Engineer: The starting design is a nanobody against an Emiliania huxleyi protein containing a ClpS adaptor core domain.

Target: MADAMPPRARAPTMDATSSARGELCSVLLMDDGFNMREYVARVLMMVCELSESEADRLMMQAHWEYSSVVGTWERPVAQHICDGLKQAGLHAAIQPESAIQTDSDEPS

Starting design: EVQLVESGGGQVETGGSLRLSCQASGSNFSTYPMAWFRQRPGKEREFVATISGRIRSTTYGSSVKGRFTISRDNAKSTVYLQMNSLKPEDTAVYYCYAARRFRQSWGQGTQVTVSS

Modelled complex:
Amino acid sequence: MADAMPPRARAPTMDATSSARGELCSVLLMDDGFNMREYVARVLMMVCELSESEADRLMMQAHWEYSSVVGTWERPVAQHICDGLKQAGLHAAIQPESAIQTDSDEPS
Amino acid sequence: EVQLVESGGGQVETGGSLRLSCQASGSNFSTYPMAWFRQRPGKEREFVATISGRIRSTTYGSSVKGRFTISRDNAKSTVYLQMNSLKPEDTAVYYCYAARRFRQSWGQGTQVTVSS
Repeated sequence: MADAMPPRARAPTMDATSSARGELCSVLLMDDGFNMREYVARVLMMVCELSESEADRLMMQAHWEYSSVVGTWERPVAQHICDGLKQAGLHAAIQPESAIQTDSDEPS
Repeated sequence: EVQLVESGGGQVETGGSLRLSCQASGSNFSTYPMAWFRQRPGKEREFVATISGRIRSTTYGSSVKGRFTISRDNAKSTVYLQMNSLKPEDTAVYYCYAARRFRQSWGQGTQVTVSS
């Protein structure tokens, strides 16, 4: 799910294909065997500001499907959220939306 | 849908201060992060600051840390950017960003011009 209204700000005036601008990144919650389900859901509610039902769903999805998408944001905001999850002890990462399928070329 | 209206931009001298506001329409303002980005002339859009909704944790871009402060008033559905010690390189169009999980919204932008 991308933005519903890509603003002019996202269609930047730069002529260069500046990949550092406006790239949407997904925050992934990964399955882990160390944290209790109730704790994981509580962290999602606090850090990602989800409802209890949404947090439970995402936690269970990560359990069954090994990861779940918490949300998609501009890269710096996605990183901020991901860092909050990691600081709470969860296994999380960000993934550029353009590289969802088969990203083997990691940015250096 | 969330609509964002920025205000508070204008012209100010080096060393001066401005406070930007961004009012969000719609419900559930307190449940999603807000952010500011800016685009300087001829440059790519860059991150300025973000603030989470409930716990209000903040992160700043390195070029503004210590000079700018992001805050929010959930009762007024408004996010603010207090800009102090302004420099000519802060001249840019500043954009408000509402970071709902799958439906991000951008404002139209407000011009800030810092004269030397």

How does the nanobody sit?

Analyst: Its CDR3 loop runs along the target strand from V69 to E74, CDR2 meets the target's E49 and helical H80, and framework aromatics cover target E74, P76 and V77. Numbering is sequential along each chain, not an antibody scheme. All structures and binding effects here come from computation rather than measurement.

Engineer: What does T31W+Y97N do?

Analyst: It is predicted to stabilize the complex and becomes the working design. In CDR1, tryptophan rests against target E49, which threonine only grazed. In CDR3, asparagine gives up tyrosine's packing on target E74 and V77 and its hydrogen bond to the E74 backbone. The binder shifts, and its Q104 engages E74. This mutant alone cannot separate the two mutations.

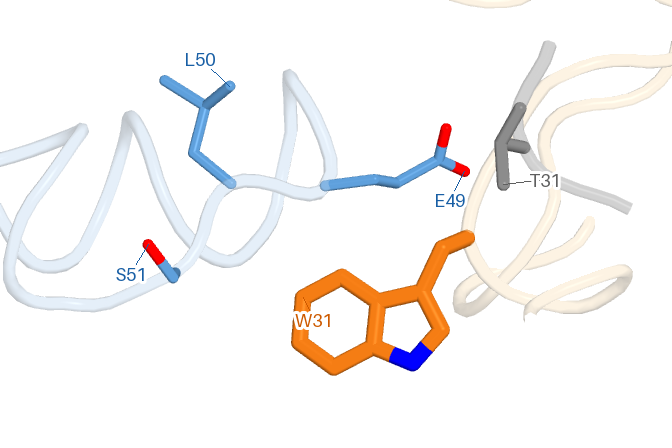
T31W beside target E49, L50 and S51, with the old side chain gray, the new one orange and target residues blue. Only one of the repeated predictions is pictured each time, with dashes for its possible hydrogen bonds; the description keeps to bonds found in a majority of the models.

Engineer: And Y32R, next door?

Analyst: That is predicted to be strongly deleterious. The tyrosine only brushes target E49, yet with arginine no reliable pose emerges. The contacts don't explain this, though the ring may support CDR1's shape.

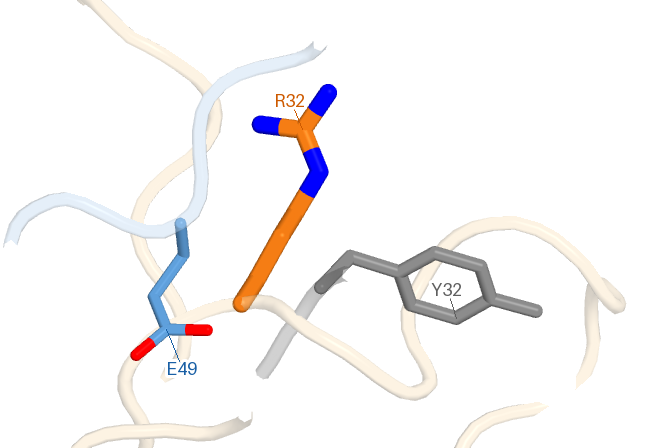
Y32R near target E49.

Engineer: What about restoring tyrosine with N97Y?

Analyst: The reversal is computed to be unfavorable. Tyrosine regains target E74 and V77, but binder Q104 leaves E74 and binder R54 stops packing against target E49. This isolates a benefit from N97, perhaps because a smaller residue lets its neighbors settle better.

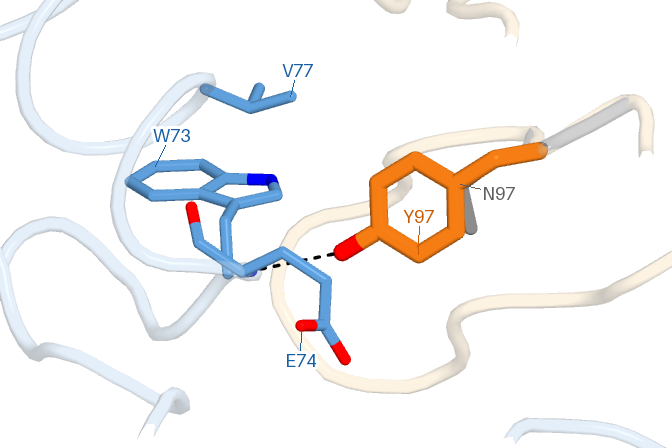
N97Y with target W73, E74 and V77, the old binder overlaid on the new pose.

Engineer: How does R101E fare in CDR3?

Analyst: It is predicted to destabilize the complex severely, leaving no dependable pose. The arginine lies against target L50, V70, G71 and W73, bonds to the V70 backbone and forms a salt bridge with E54. Glutamate plausibly suffers repulsion from that acidic residue.

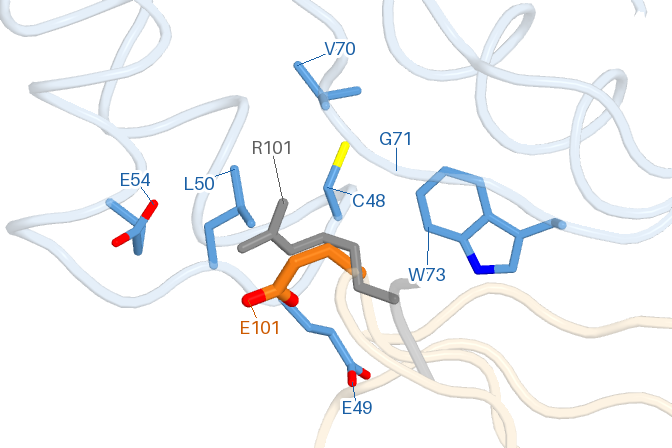
R101E among target L50, E54, V70, G71 and W73.

Engineer: And G53H+Q104K?

Analyst: The pair is computed to be highly unfavorable. In the working design, G53 in CDR2 bonds through its backbone to target E49, and Q104 in CDR3 bonds to target E74. The mutant cannot be placed with confidence. Histidine might crowd the loop, or lysine might disrupt the E74 contact.

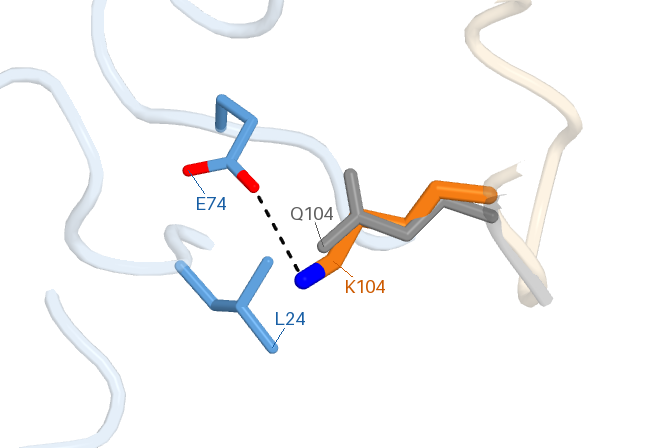
Q104K with target L24 and E74.

Engineer: What happens with A99L+R101F?

Analyst: This mutant is predicted to be strongly deleterious, and its binding mode is uncertain. Binder A99's backbone bond to target W73 and R101's polar contacts are both at stake. Bulky hydrophobic groups may fit poorly along this strand, but neither mutation can be blamed alone.

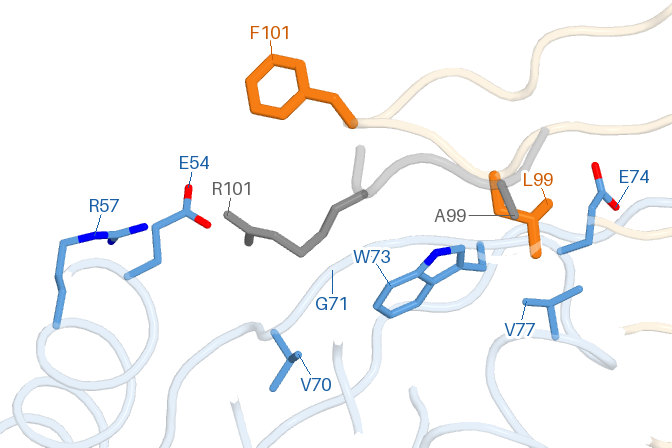
A99L+R101F near target E54, V70, W73 and V77, the mutant overlaid on the earlier pose.

Engineer: What about I55N in CDR2?

Analyst: It is predicted to be beneficial and joins the working design. Isoleucine skims target M46, and asparagine only skims M46 and V47. The pose adjusts, however, so target H80 gains a hydrogen bond from binder S52 and loses one from the backbone of binder S57. A polar residue may suit this peripheral position better.

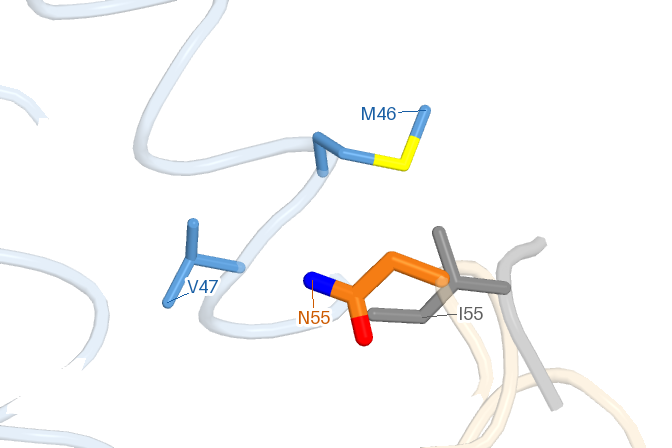
I55N beside target M46 and V47.

Engineer: And P33I in CDR1?

Analyst: Isoleucine is predicted to stabilize the complex, so it is carried forward. It keeps proline's contacts with target E49 and V77 and also reaches I81, probably filling a hydrophobic patch on the helix more fully. As the pose shifts, binder R100 takes over the salt bridge to target E54 from R101 and bonds to the E49 backbone, while binder A99 and R101 loosen their hold on target W73.

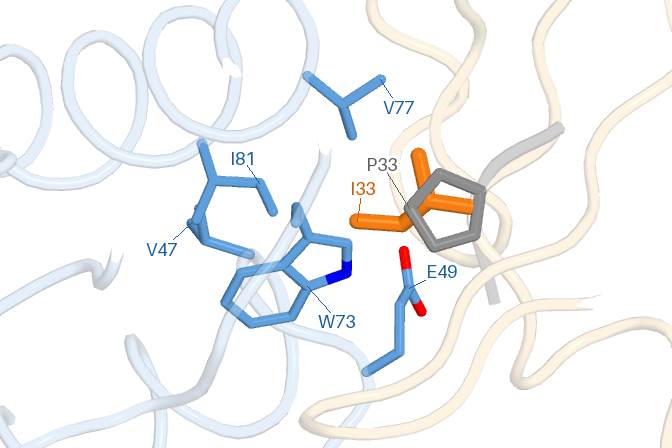
P33I with target E49, W73, V77 and I81.

Engineer: What does N55Y do?

Analyst: It is computed to be unfavorable. Tyrosine packs against target M46, which asparagine hardly reached, but binder R54 loses M46 and binder S52 loses its bond to target H80. The new contact apparently costs more than it brings.

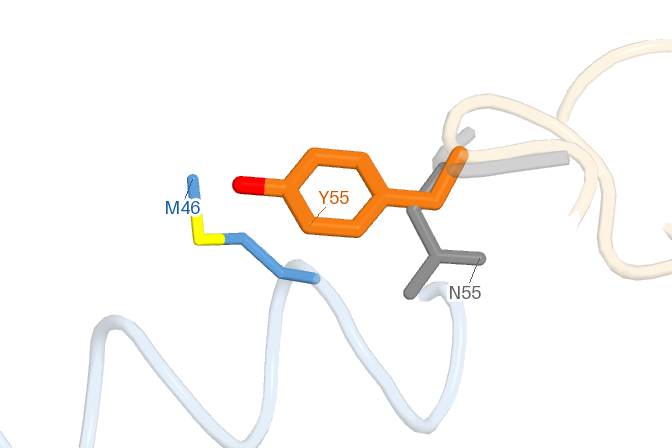
N55Y and target M46, the old binder overlaid on the new pose.

Engineer: And going back to threonine with W31T?

Analyst: That is predicted to be neutral, and W31 stays. Tryptophan now lies against target S51, whereas threonine grazes E49. Binder R100 also loses its links to target E49 and E54, so neither those nor the large ring seem essential here.

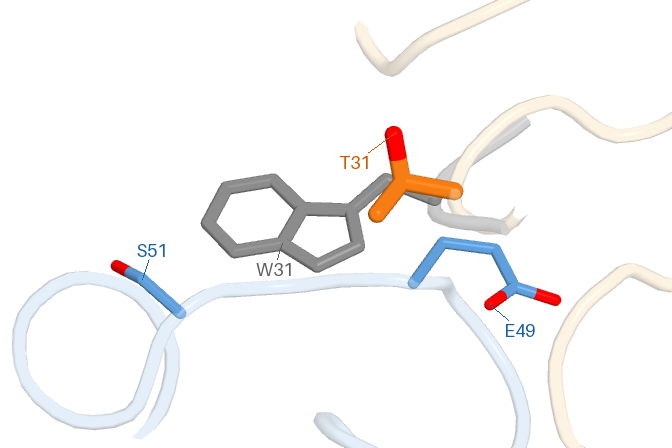
W31T near target E49 and S51.

Engineer: How about T58H+Q104Y?

Analyst: Together they are predicted to destabilize the complex greatly. Position 58 in CDR2 remains at the fringe of target H80, while tyrosine abandons glutamine's partner, target E74, for target R8. The binder moves, losing contacts from its S52, R54 and R100. Losing E74 is a plausible cause, but it isn't isolated.

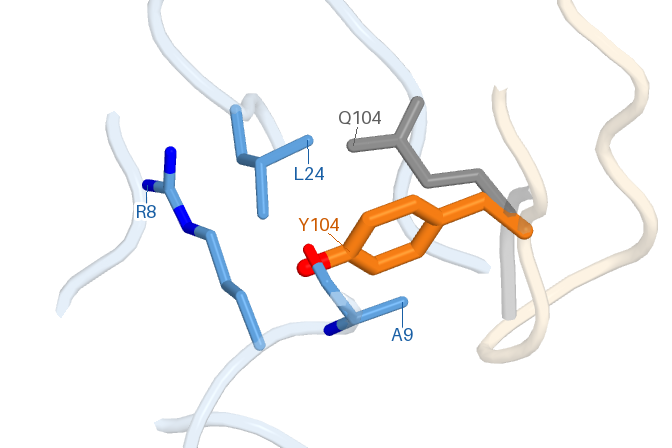
Q104Y with target R8, A9 and L24, the old binder overlaid on the new pose.

Engineer: What about R54W?

Analyst: The mutation is predicted to be deleterious. Both residues pack against target M46 and E49 and bond to E49 through their backbone, so the contacts offer no explanation. Arginine's positive charge may simply complement the glutamate better.

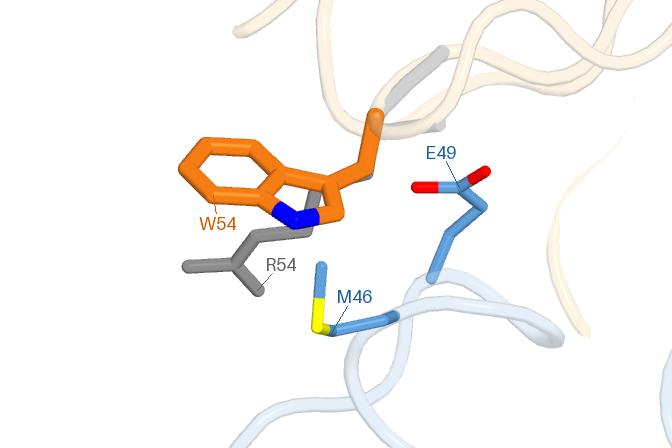
R54W with target M46 and E49, the old binder overlaid on the new pose.

Engineer: And R101Q?

Analyst: It is computed to make little difference, and arginine is retained. Glutamine keeps target L50 and the backbone bonds with V70 and T72. It loses L58 and V69 but avoids the like charge of target R57. With binder R100 now serving E54 in the working design, a positive charge at 101 appears dispensable.

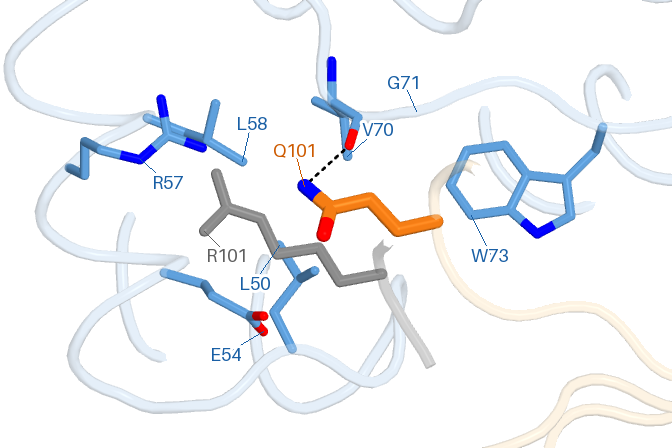
R101Q among target L50, R57, L58 and V70.

Engineer: What does T59I do in CDR2?

Analyst: It is predicted to be strongly deleterious. Isoleucine still touches target H80 but lacks the hydroxyl that bonded to it. The pose changes, binder T50 and S52 lose their H80 contacts, and Q104 stops packing on target E74. That hydroxyl probably helps position the whole loop.

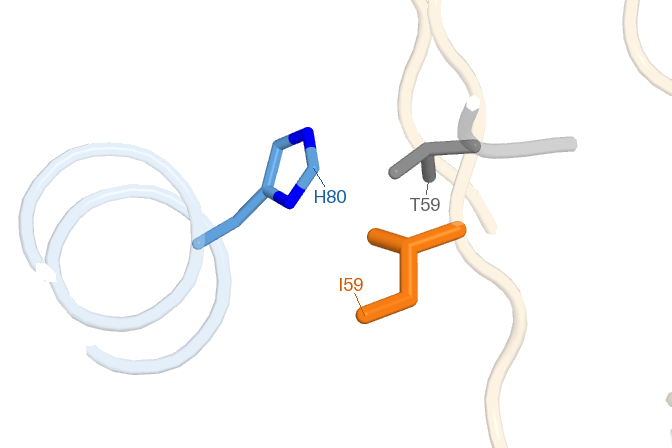
T59I beside target H80.

Engineer: And T50V, nearby?

Analyst: Valine is predicted to be neutral and isn't adopted. Similar in shape to threonine, it preserves packing against target H80 and adds V77. This position seems to need shape more than a hydroxyl.

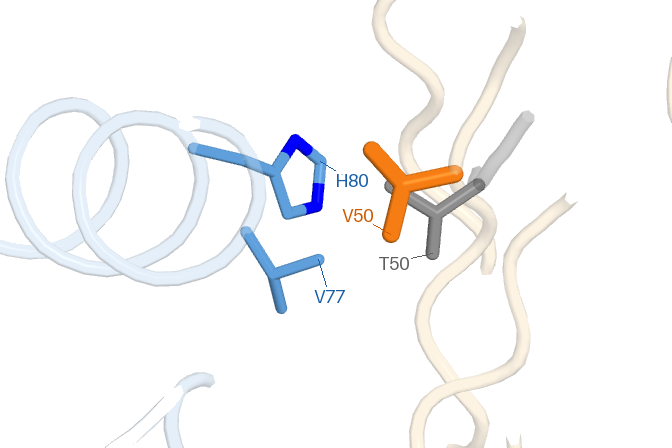
T50V with target V77 and H80.

Engineer: How does T58S fare?

Analyst: Its computed effect is negligible, so threonine remains. Either residue makes only glancing contact with target H80, suggesting that the methyl group contributes little.

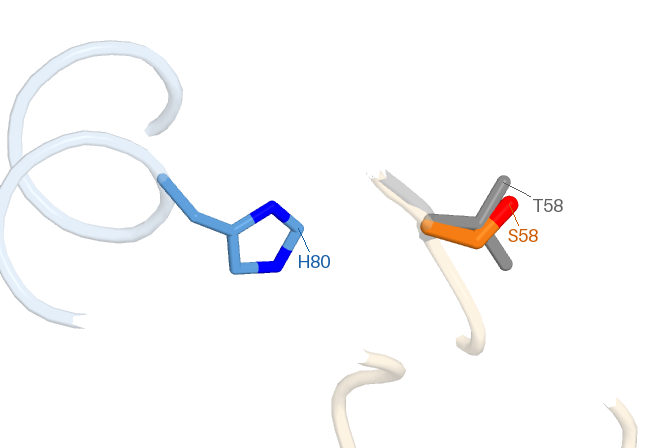
T58S near target H80, the old binder overlaid on the new pose.

Engineer: What about R54G+A99H?

Analyst: This combination is computed to be highly unfavorable. Glycine keeps the backbone bond to target E49 but loses arginine's packing on M46 and E49. Histidine packs against target W73, which alanine now only brushes, and bonds to the T72 backbone, while binder Q104 loses its packing on E74. Either lost CDR2 packing or CDR3 crowding could be responsible.

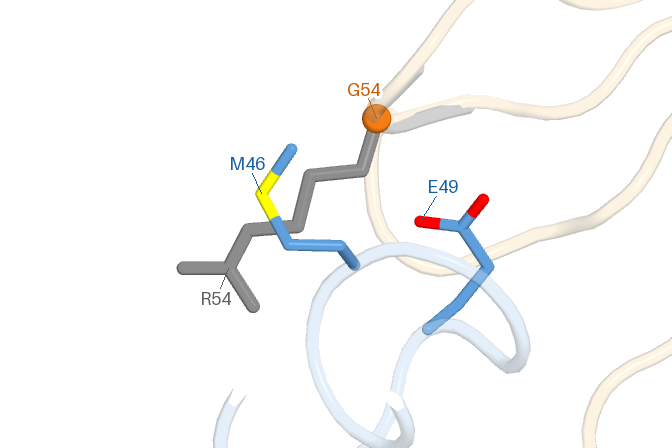
R54G with target M46 and E49, the old binder overlaid on the new pose.

Engineer: And R101N+Q104K?

Analyst: It is predicted to destabilize the complex. Asparagine holds target L50, V70 and T72 and adds W73, but loses L58 and V69. Lysine leaves target E74 for L24 despite its complementary charge, and binder R100 loses its bond to target E49. Since R101Q is tolerated, Q104K is the likelier cause, though that is an inference.

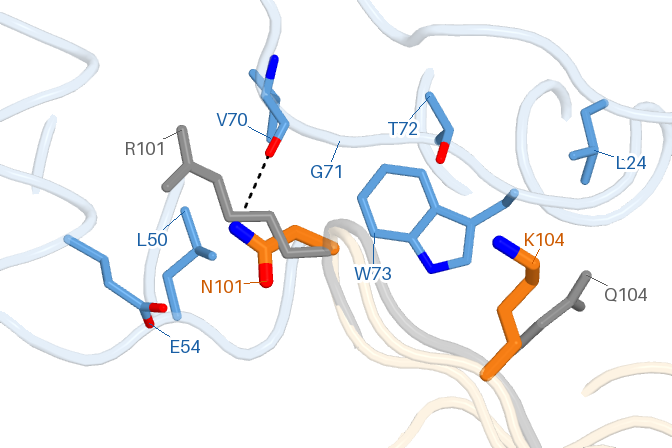
R101N+Q104K near target L24, L50, V70, T72 and W73, the old binder overlaid on the new pose.

Engineer: Which design comes out best overall?

Analyst: The one carrying T31W+P33I+I55N+Y97N. It is computed to be far more favorable than the start, with a confidently predicted interface.

Final design: EVQLVESGGGQVETGGSLRLSCQASGSNFSWYIMAWFRQRPGKEREFVATISGRNRSTTYGSSVKGRFTISRDNAKSTVYLQMNSLKPEDTAVYYCNAARRFRQSWGQGTQVTVSS

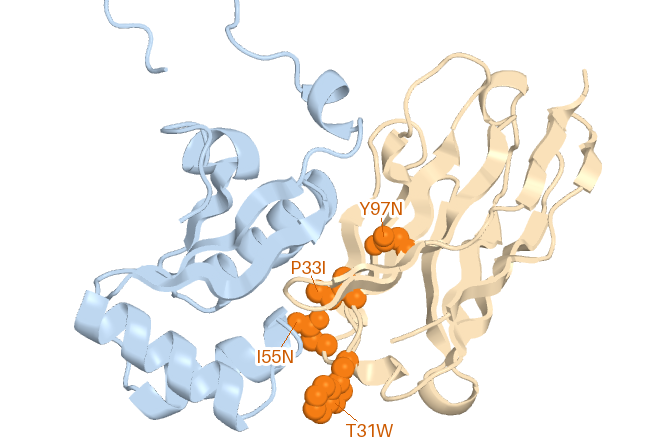
The final complex, with the target pale blue, the binder pale orange and side chains that differ from the start as orange spheres.

Engineer: So what does this target want from a binder?

Analyst: The predictions favor hydrophobic isoleucine at binder position 33 against target V77 and I81, and small hydroxyl residues around target H80, especially binder T59, accompanied by S52 and S57. They favor arginine at binder position 54 over target M46 and E49, and arginine or glutamine at 101 to bond with the target strand. Binder Q104 facing target E74 looks worth keeping, although its replacements all come paired with other mutations.

At binder positions 55 and 97, asparagine is preferred even though tyrosine makes more direct contact, while 31, 50 and 58 show some tolerance. The predictions argue against a negative charge at 101, arginine in place of Y32 and loss of the hydroxyl at 59. Less certainly, they also discourage added bulk at 53 and 99.